Client: The target is UPF0102 protein L21SP5_01635, from Bacteroidota: MSQHSETGKWGEALAVDFFAKKKFKIEATNWHWHNKEIDLIVSNQREIIFVEVKTRTAGVLAKPEEALTRAKQKHLLQAANAYIIDHDINKEARFDVITIWINGKQHNLKHTPNAFGPQW

The starting antibody Fv, numbered sequentially along each chain, is: VH: QVQLVQSGAEVKKPGASVKVSCRASGYFSKFDAFSWVRQAPGQGLEWMGWIFTDYGRKDYSQKLQGRVTMTTDTSTNTVYMELRTLQSDDTAVYYCARDERLEDGDQTTKSMAVWGQGTTVTVSS VL: DVVMTQSPLSLPVTLGQPASISCRSSQSLLDSNGNNFLNWFQQGPGQSPRRLIYKASNRSSGVPDRFSGSGSGTDFTLKISRVEAEDVGVYYCMQTLGSTHTFGGGTKVEIK

Here is the predicted structure of the unmutated complex.
Amino acid sequence: MSQHSETGKWGEALAVDFFAKKKFKIEATNWHWHNKEIDLIVSNQREIIFVEVKTRTAGVLAKPEEALTRAKQKHLLQAANAYIIDHDINKEARFDVITIWINGKQHNLKHTPNAFGPQW
Amino acid sequence: QVQLVQSGAEVKKPGASVKVSCRASGYFSKFDAFSWVRQAPGQGLEWMGWIFTDYGRKDYSQKLQGRVTMTTDTSTNTVYMELRTLQSDDTAVYYCARDERLEDGDQTTKSMAVWGQGTTVTVSS
Amino acid sequence: DVVMTQSPLSLPVTLGQPASISCRSSQSLLDSNGNNFLNWFQQGPGQSPRRLIYKASNRSSGVPDRFSGSGSGTDFTLKISRVEAEDVGVYYCMQTLGSTHTFGGGTKVEIK
Repeated sequence: MSQHSETGKWGEALAVDFFAKKKFKIEATNWHWHNKEIDLIVSNQREIIFVEVKTRTAGVLAKPEEALTRAKQKHLLQAANAYIIDHDINKEARFDVITIWINGKQHNLKHTPNAFGPQW
Repeated sequence: QVQLVQSGAEVKKPGASVKVSCRASGYFSKFDAFSWVRQAPGQGLEWMGWIFTDYGRKDYSQKLQGRVTMTTDTSTNTVYMELRTLQSDDTAVYYCARDERLEDGDQTTKSMAVWGQGTTVTVSS
Repeated sequence: DVVMTQSPLSLPVTLGQPASISCRSSQSLLDSNGNNFLNWFQQGPGQSPRRLIYKASNRSSGVPDRFSGSGSGTDFTLKISRVEAEDVGVYYCMQTLGSTHTFGGGTKVEIK
């Protein structure tokens, strides 16, 4: 069962705010296709960005960032393609990662643009 | 201007509970946080805890853990503090305070920017 | 918990003269981003507290520029460059690092 923890929901809200402050349109959150999920989809006039959000609580031996497995990257690419076809998207596609560490009322956010792309 | 208006004075007996309210003059925004602070007669300020209005994030002082509960009601723009199992040394003025919101580049709220008028709670037999 | 120690406990001052209040924490309040998680508050007689300074040195909106905060890590100072009558009251430092907050014991400022 995929459950949004309070920390996870908070992290997703921070990611949405990050892109909104950069004047991106928030197209979708937690978009599902078959058994796959895209955490966040944003766009501007030139690009559509599919975003993976990783949230950790500091004070647990949390890694700063976990690399996406190839299987997860493939699933995300498949879901993104479905979104593009379903919504007739004519923008350049890009895949980003947002990593967030939460400590009390504090957080740190790292944005990794173009974290991966199509492998063919 | 942002204002915080607290509920009126309370007189309680030992063992009872008290629930103090704090109403904000504007709507809650994303990442709004509130704190509760108390001050016994002739004493300094004692932090009790903080709560964010969304996503269930809160924390309490270790001294009060287990006796205090903080909640929010977004439909009325109100934050609540409930203190249970009252004793005479819980007699104090109870303040709520609202943080400034996160700004670009900030990694935390700016704590306790705006304060309520205080609520006197007297615990006597 | 972080312990906050203020000095002096009582500070009689002459109008128009400078005043200085010290605050020391048992742990560093400086994070890896260079922020010092230390606030200063003022409480006049019979009044609610008012935040003067946040993040060690930033004045809150509406606070006169005669108030300034300085320091880093474990040692912090609040200065009033020229004391005025409305400055009487009790001043508190407070740490905001991590999940908990802790007030100092307070410094009472009075006019001689």

Consultant: Every structure and binding outcome here is a computed prediction, not a measurement.

Client: The first step is VH F52→I/VH D54→I/VL L97→I. VH F52 rests against target W10 and K105, while VH D54 grazes target W10 and VL L97 target Q106. Is the predicted binder stronger or weaker?

Consultant: Much weaker, with no reliable placement on the target. Losing the aromatic ring may matter most, but the changes are not separated.

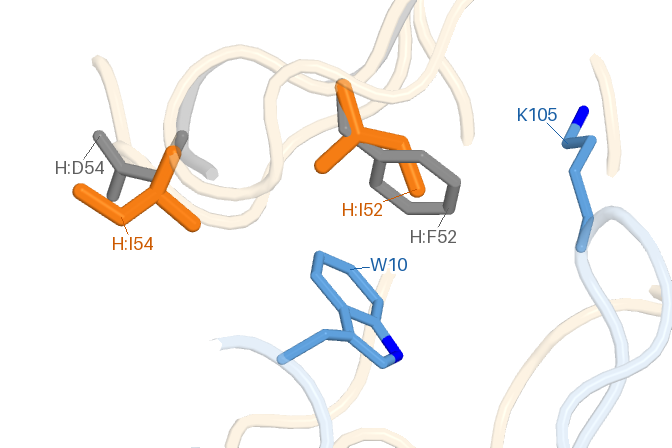
VH F52→I/VH D54→I overlaid on the earlier pose near target W10 and K105, with old side chains gray, new ones orange and target residues blue. These views use one predicted model apiece and draw its polar contacts as dashes; the description keeps to bonds found in a majority of the models.

Client: VH K30 brushes target V16, VH W50 covers target G104 and K105, and VH Y55 meets target K9, W10 and A13. Is VH K30→R/VH W50→P/VH Y55→A harmful or helpful?

Consultant: Very harmful to the modelled complex, which has no dependable arrangement. Two aromatic surfaces disappear, and proline may distort the backbone.

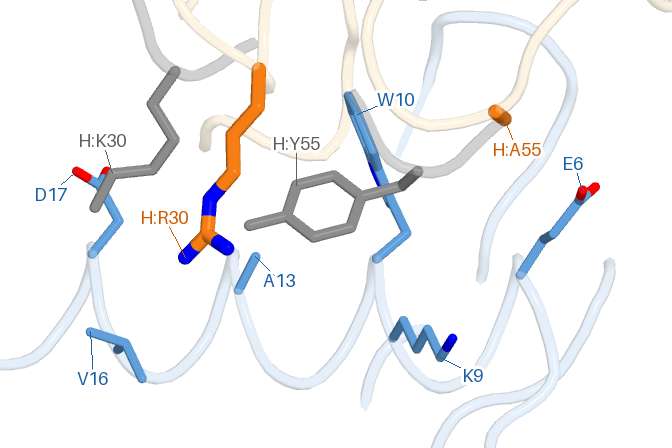
VH Y55→A/VH K30→R overlaid on the earlier pose, near target K9, W10, A13 and V16.

Client: Before I order VH W50→Y/VH F52→I/VL L97→V, at positions facing target W10 and G104 to Q106, does it hurt binding?

Consultant: Yes, predicted binding suffers, and the docking is uncertain. The smaller VH side chains may enclose target K105 less well.

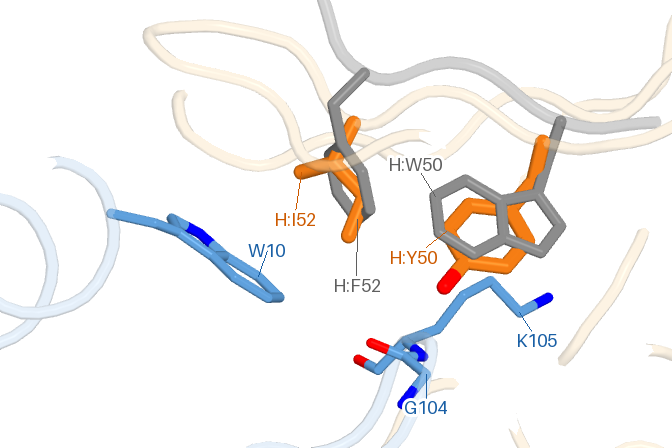
VH W50→Y/VH F52→I beside target W10, G104 and K105.

Client: VH F31 lies along the target helix at W10, A13, L14 and D17. Is the effect of VH F31→G on affinity positive, negative or null?

Consultant: Strongly negative in the prediction, with no trustworthy pose. Glycine presumably leaves this largely hydrophobic patch uncovered and loosens CDR-H1.

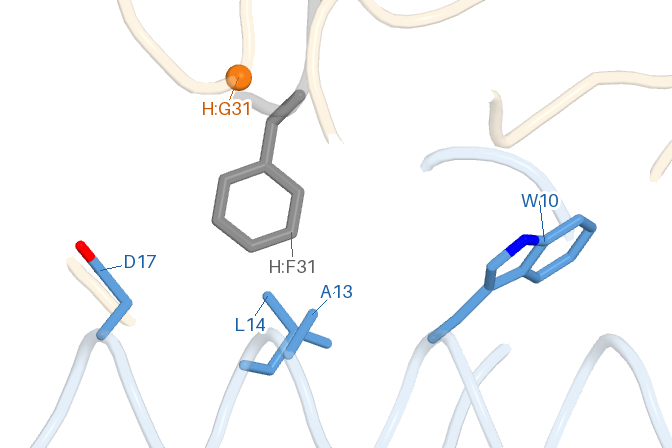
VH F31→G beside target W10, A13, L14 and D17.

Client: Would VH F31→M, on that same patch, give a stronger or weaker binder?

Consultant: Weaker, as modelled. Methionine keeps target W10 and A13 but loses L14 and D17, suggesting that a broad ring spans the helix better than a flexible chain.

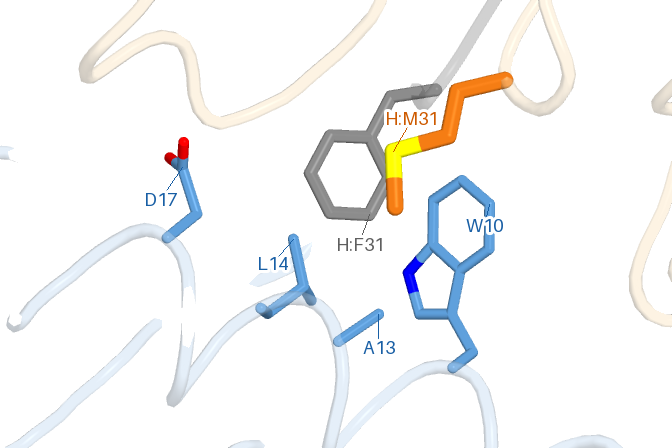
VH F31→M beside target W10, A13, L14 and D17.

Client: VL S99, in CDR-L3, only skims target G104. Does VL S99→R help or harm?

Consultant: It is predicted to harm. Arginine skims the same residue, so the contacts do not explain the drop.

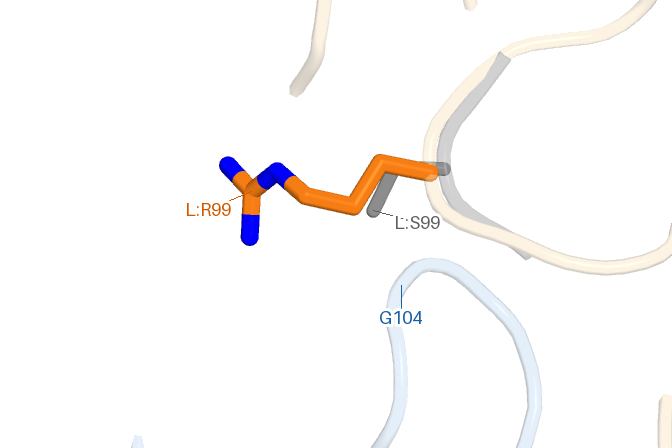
VL S99→R beside target G104.

Client: VH D54 grazes target W10. VH R57 leans on that ring and hydrogen-bonds to the target's G104 backbone, while VH S111 bonds to target K105. Does VH D54→S/VH R57→N/VH S111→G hurt?

Consultant: Yes, computed binding suffers badly, and no clear pose emerges. Shorter side chains probably give up both hydrogen bonds to the target loop, though no single change can be blamed.

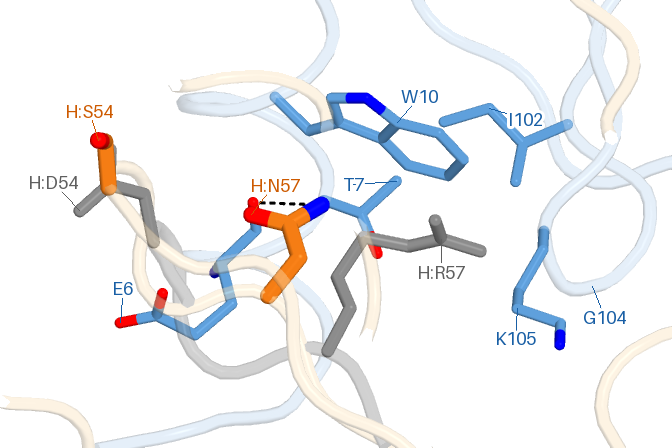
VH R57→N/VH D54→S near target W10, G104 and K105.

Client: VH D99 forms a salt bridge with target K105, VH L102 contacts target H107, and VL L97 brushes target Q106. What does VH D99→L/VH L102→F/VL L97→I do to affinity?

Consultant: The expected effect is strongly negative, with the placement unresolved. One plausible cause is that leucine cannot balance the lysine's charge.

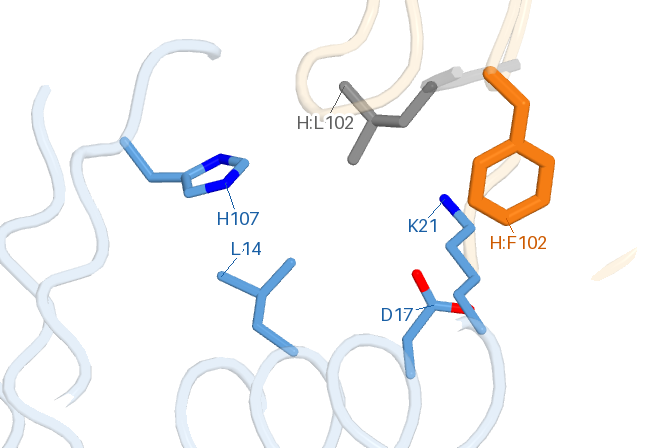
VH L102→F overlaid on the earlier pose, near target L14, D17, K21 and H107.

Client: VH Y55 sits on the target helix, VH R57 links target W10 and G104, and VL L97 grazes target Q106. Stronger or weaker with VH Y55→W/VH R57→G/VL L97→S?

Consultant: Far weaker by prediction, without a credible pose. Losing the arginine's contacts or crowding the helix with tryptophan could each contribute.

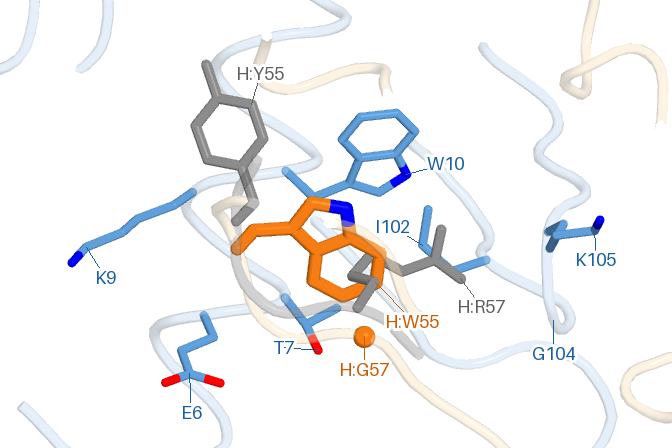
VH Y55→W/VH R57→G near target K9, W10 and G104.

Client: VH S111 hydrogen-bonds to target K105. Is VH S111→W helpful or harmful?

Consultant: Very harmful in the model, which finds no convincing fit. Tryptophan removes the hydroxyl and is probably too bulky here.

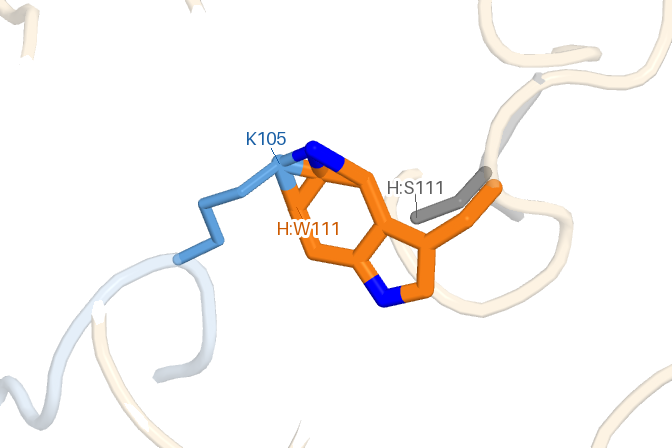
VH S111→W beside target K105.

Client: VH F52 presses against target W10 and K105. Before VH F52→Y goes on my order sheet, does it hurt?

Consultant: Yes, predicted binding suffers. Tyrosine keeps both contacts and adds a hydrogen bond to the target's K105 backbone. However, VH Q107 loses its backbone bond to target H107, and VH T108 leaves target Q106. Accommodating the hydroxyl may shift the wider interface.

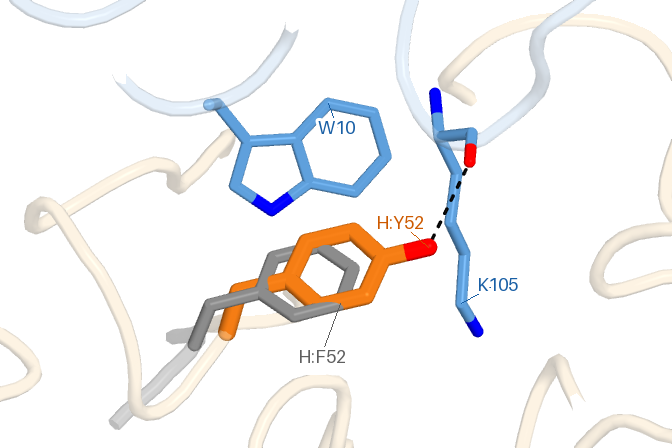
VH F52→Y beside target W10 and K105.

Client: VH Y55 touches target K9, W10 and A13. Is VH Y55→P positive, negative or null?

Consultant: Essentially null for computed affinity. Proline retains target K9 and W10 but not A13, and VH Q107 stops packing against target H107. The aromatic ring seems dispensable here. The starting design remains the best design so far.

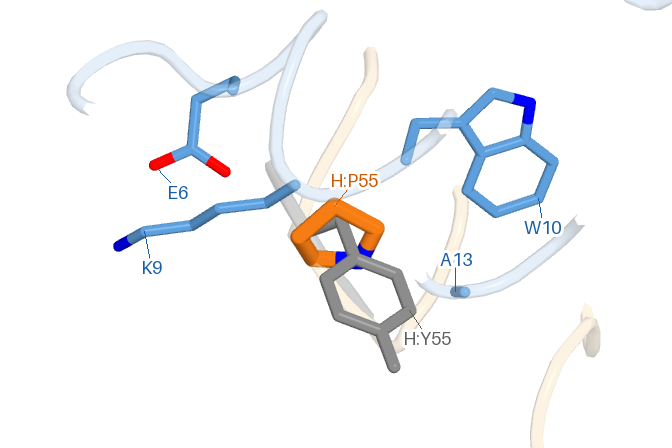
VH Y55→P beside target E6, K9, W10 and A13.

Client: VL F37 rests on target Q106, VL L97 grazes it, and VL G98 skims target N103 to Q106. Is VL F37→Y/VL L97→A/VL G98→N stronger or weaker?

Consultant: Stronger in the prediction, so this becomes the best design so far. VL Y37 still meets target Q106, the VL A97 backbone hydrogen-bonds to target N103, and VL N98 only brushes that residue. VH D104 also gains contact with target K21. CDR-L3 may settle better against the target strand, but the credit belongs to the combination.

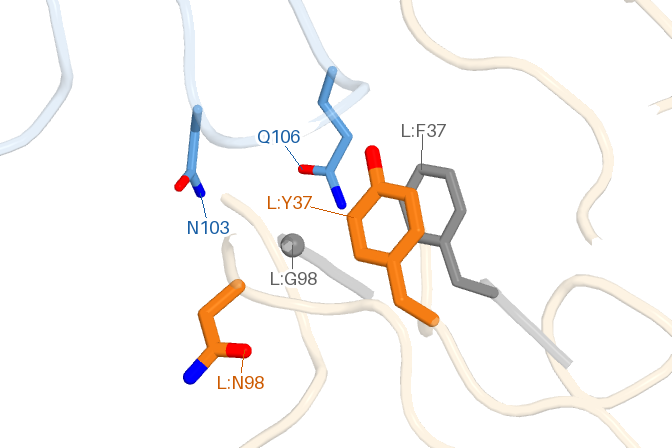
VL G98→N/VL F37→Y beside target N103 and Q106.

Client: With those changes carried forward, is VH D99→E, at the salt bridge to target K105, harmful or helpful?

Consultant: Very harmful, as computed, and the pose becomes unreliable. The charge is unchanged, so the site probably cannot accommodate the extra length.

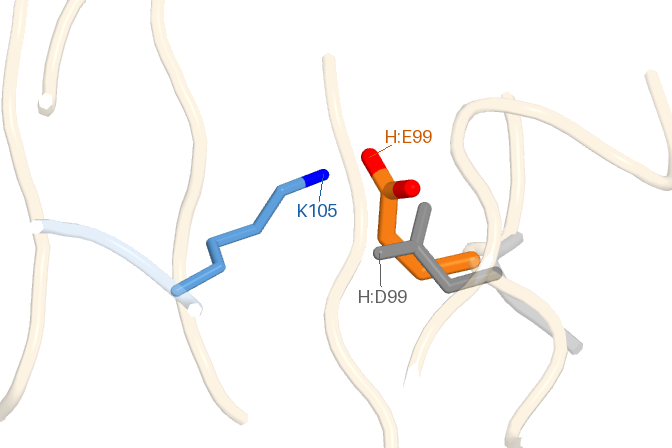
VH D99→E overlaid on the earlier pose, beside target K105.

Client: VH W50 covers target G104 and K105. Does VH W50→D hurt binding?

Consultant: Yes, predicted binding suffers greatly, with no secure placement. An acid near lysine sounds attractive, but this position appears to need the broad ring's packing.

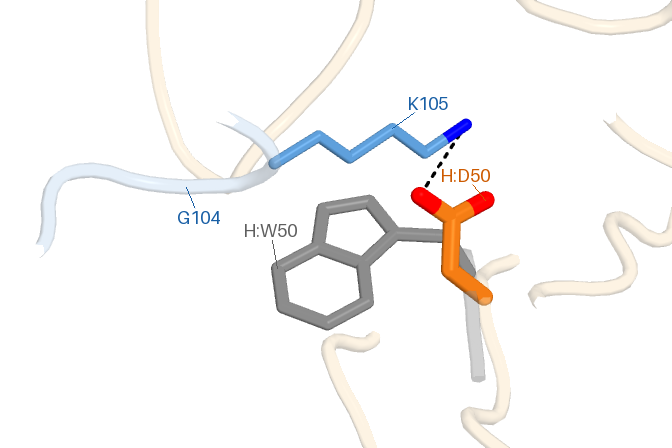
VH W50→D beside target G104 and K105.

Client: VH S35 scarcely reaches target K105, VH T108 contacts target Q106, and VH S111 bonds to target K105. How does VH S35→N/VH T108→S/VH S111→Y affect affinity?

Consultant: The modelled effect is strongly negative. VH N35 hydrogen-bonds to target K105, and VH Y111 lies against that lysine and bonds to target Q106. Yet VH S108 has no stable contact, and bonds from VH Q107 to target H107 and VL N33 to target N108 vanish. Added bulk around the lysine may displace neighbouring loops.

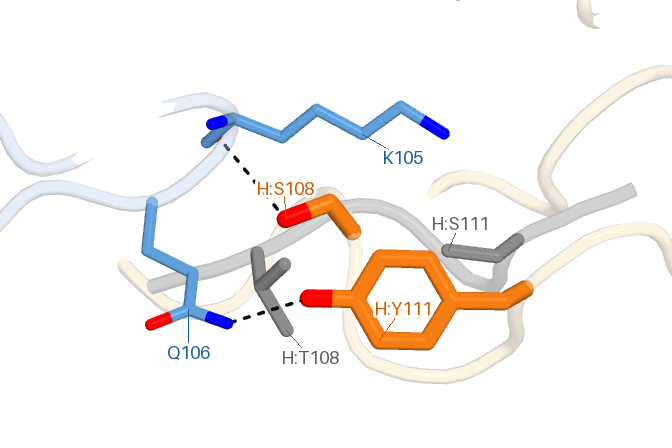
VH S111→Y/VH T108→S beside target K105 and Q106.

Client: VH K110, in CDR-H3, makes no lasting target contact. Would VH K110→Y be stronger or weaker?

Consultant: Stronger, by prediction, and the change is kept. Tyrosine packs against target K105, VH E103 forms a salt bridge with target K21, and VH D106 gains packing and a backbone bond with target L109. In exchange, VH Y55 leaves target K9, VH D104 leaves target K21, and VH Q107 loses its backbone bond to target H107. Replacing a positive charge near the target lysine with a ring probably helps the loop reseat.

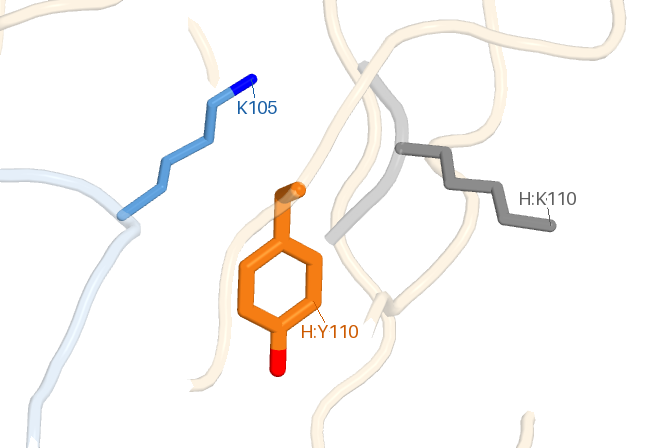
VH K110→Y beside target K105.

Client: Which design is best overall?

Consultant: The one carrying VH K110→Y/VL F37→Y/VL L97→A/VL G98→N: VH: QVQLVQSGAEVKKPGASVKVSCRASGYFSKFDAFSWVRQAPGQGLEWMGWIFTDYGRKDYSQKLQGRVTMTTDTSTNTVYMELRTLQSDDTAVYYCARDERLEDGDQTTYSMAVWGQGTTVTVSS VL: DVVMTQSPLSLPVTLGQPASISCRSSQSLLDSNGNNYLNWFQQGPGQSPRRLIYKASNRSSGVPDRFSGSGSGTDFTLKISRVEAEDVGVYYCMQTANSTHTFGGGTKVEIK

It is predicted to bind far better than the start, with moderate confidence in its interface.

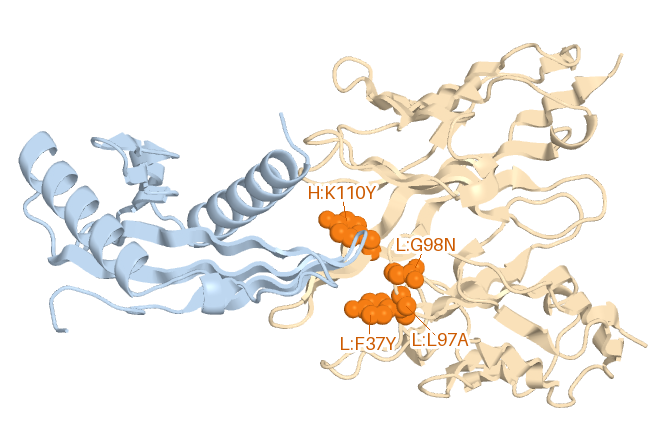
The whole final complex, with the target pale blue, the binder pale orange and changed side chains as orange spheres.

Client: What does this target want from a binder?

Consultant: The predictions favor a close fit around target K105: a short acid at VH 99, tryptophan at VH 50, phenylalanine at VH 52 and tyrosine at VH 110. On the target helix they favor phenylalanine at VH 31, while VH 55 tolerates proline. VH R57 links helix and loop, though its contribution is never isolated. Along the target strands, they favor backbone hydrogen bonds from CDR-H3 and CDR-L3, with a ring at VL 37 against target Q106.

They disfavor shrinking the rings at VH 31 and VH 50, lengthening the acid at VH 99, adding bulk at VH 111 and placing arginine at VL 99. An extra hydrogen bond alone does not ensure better predicted binding.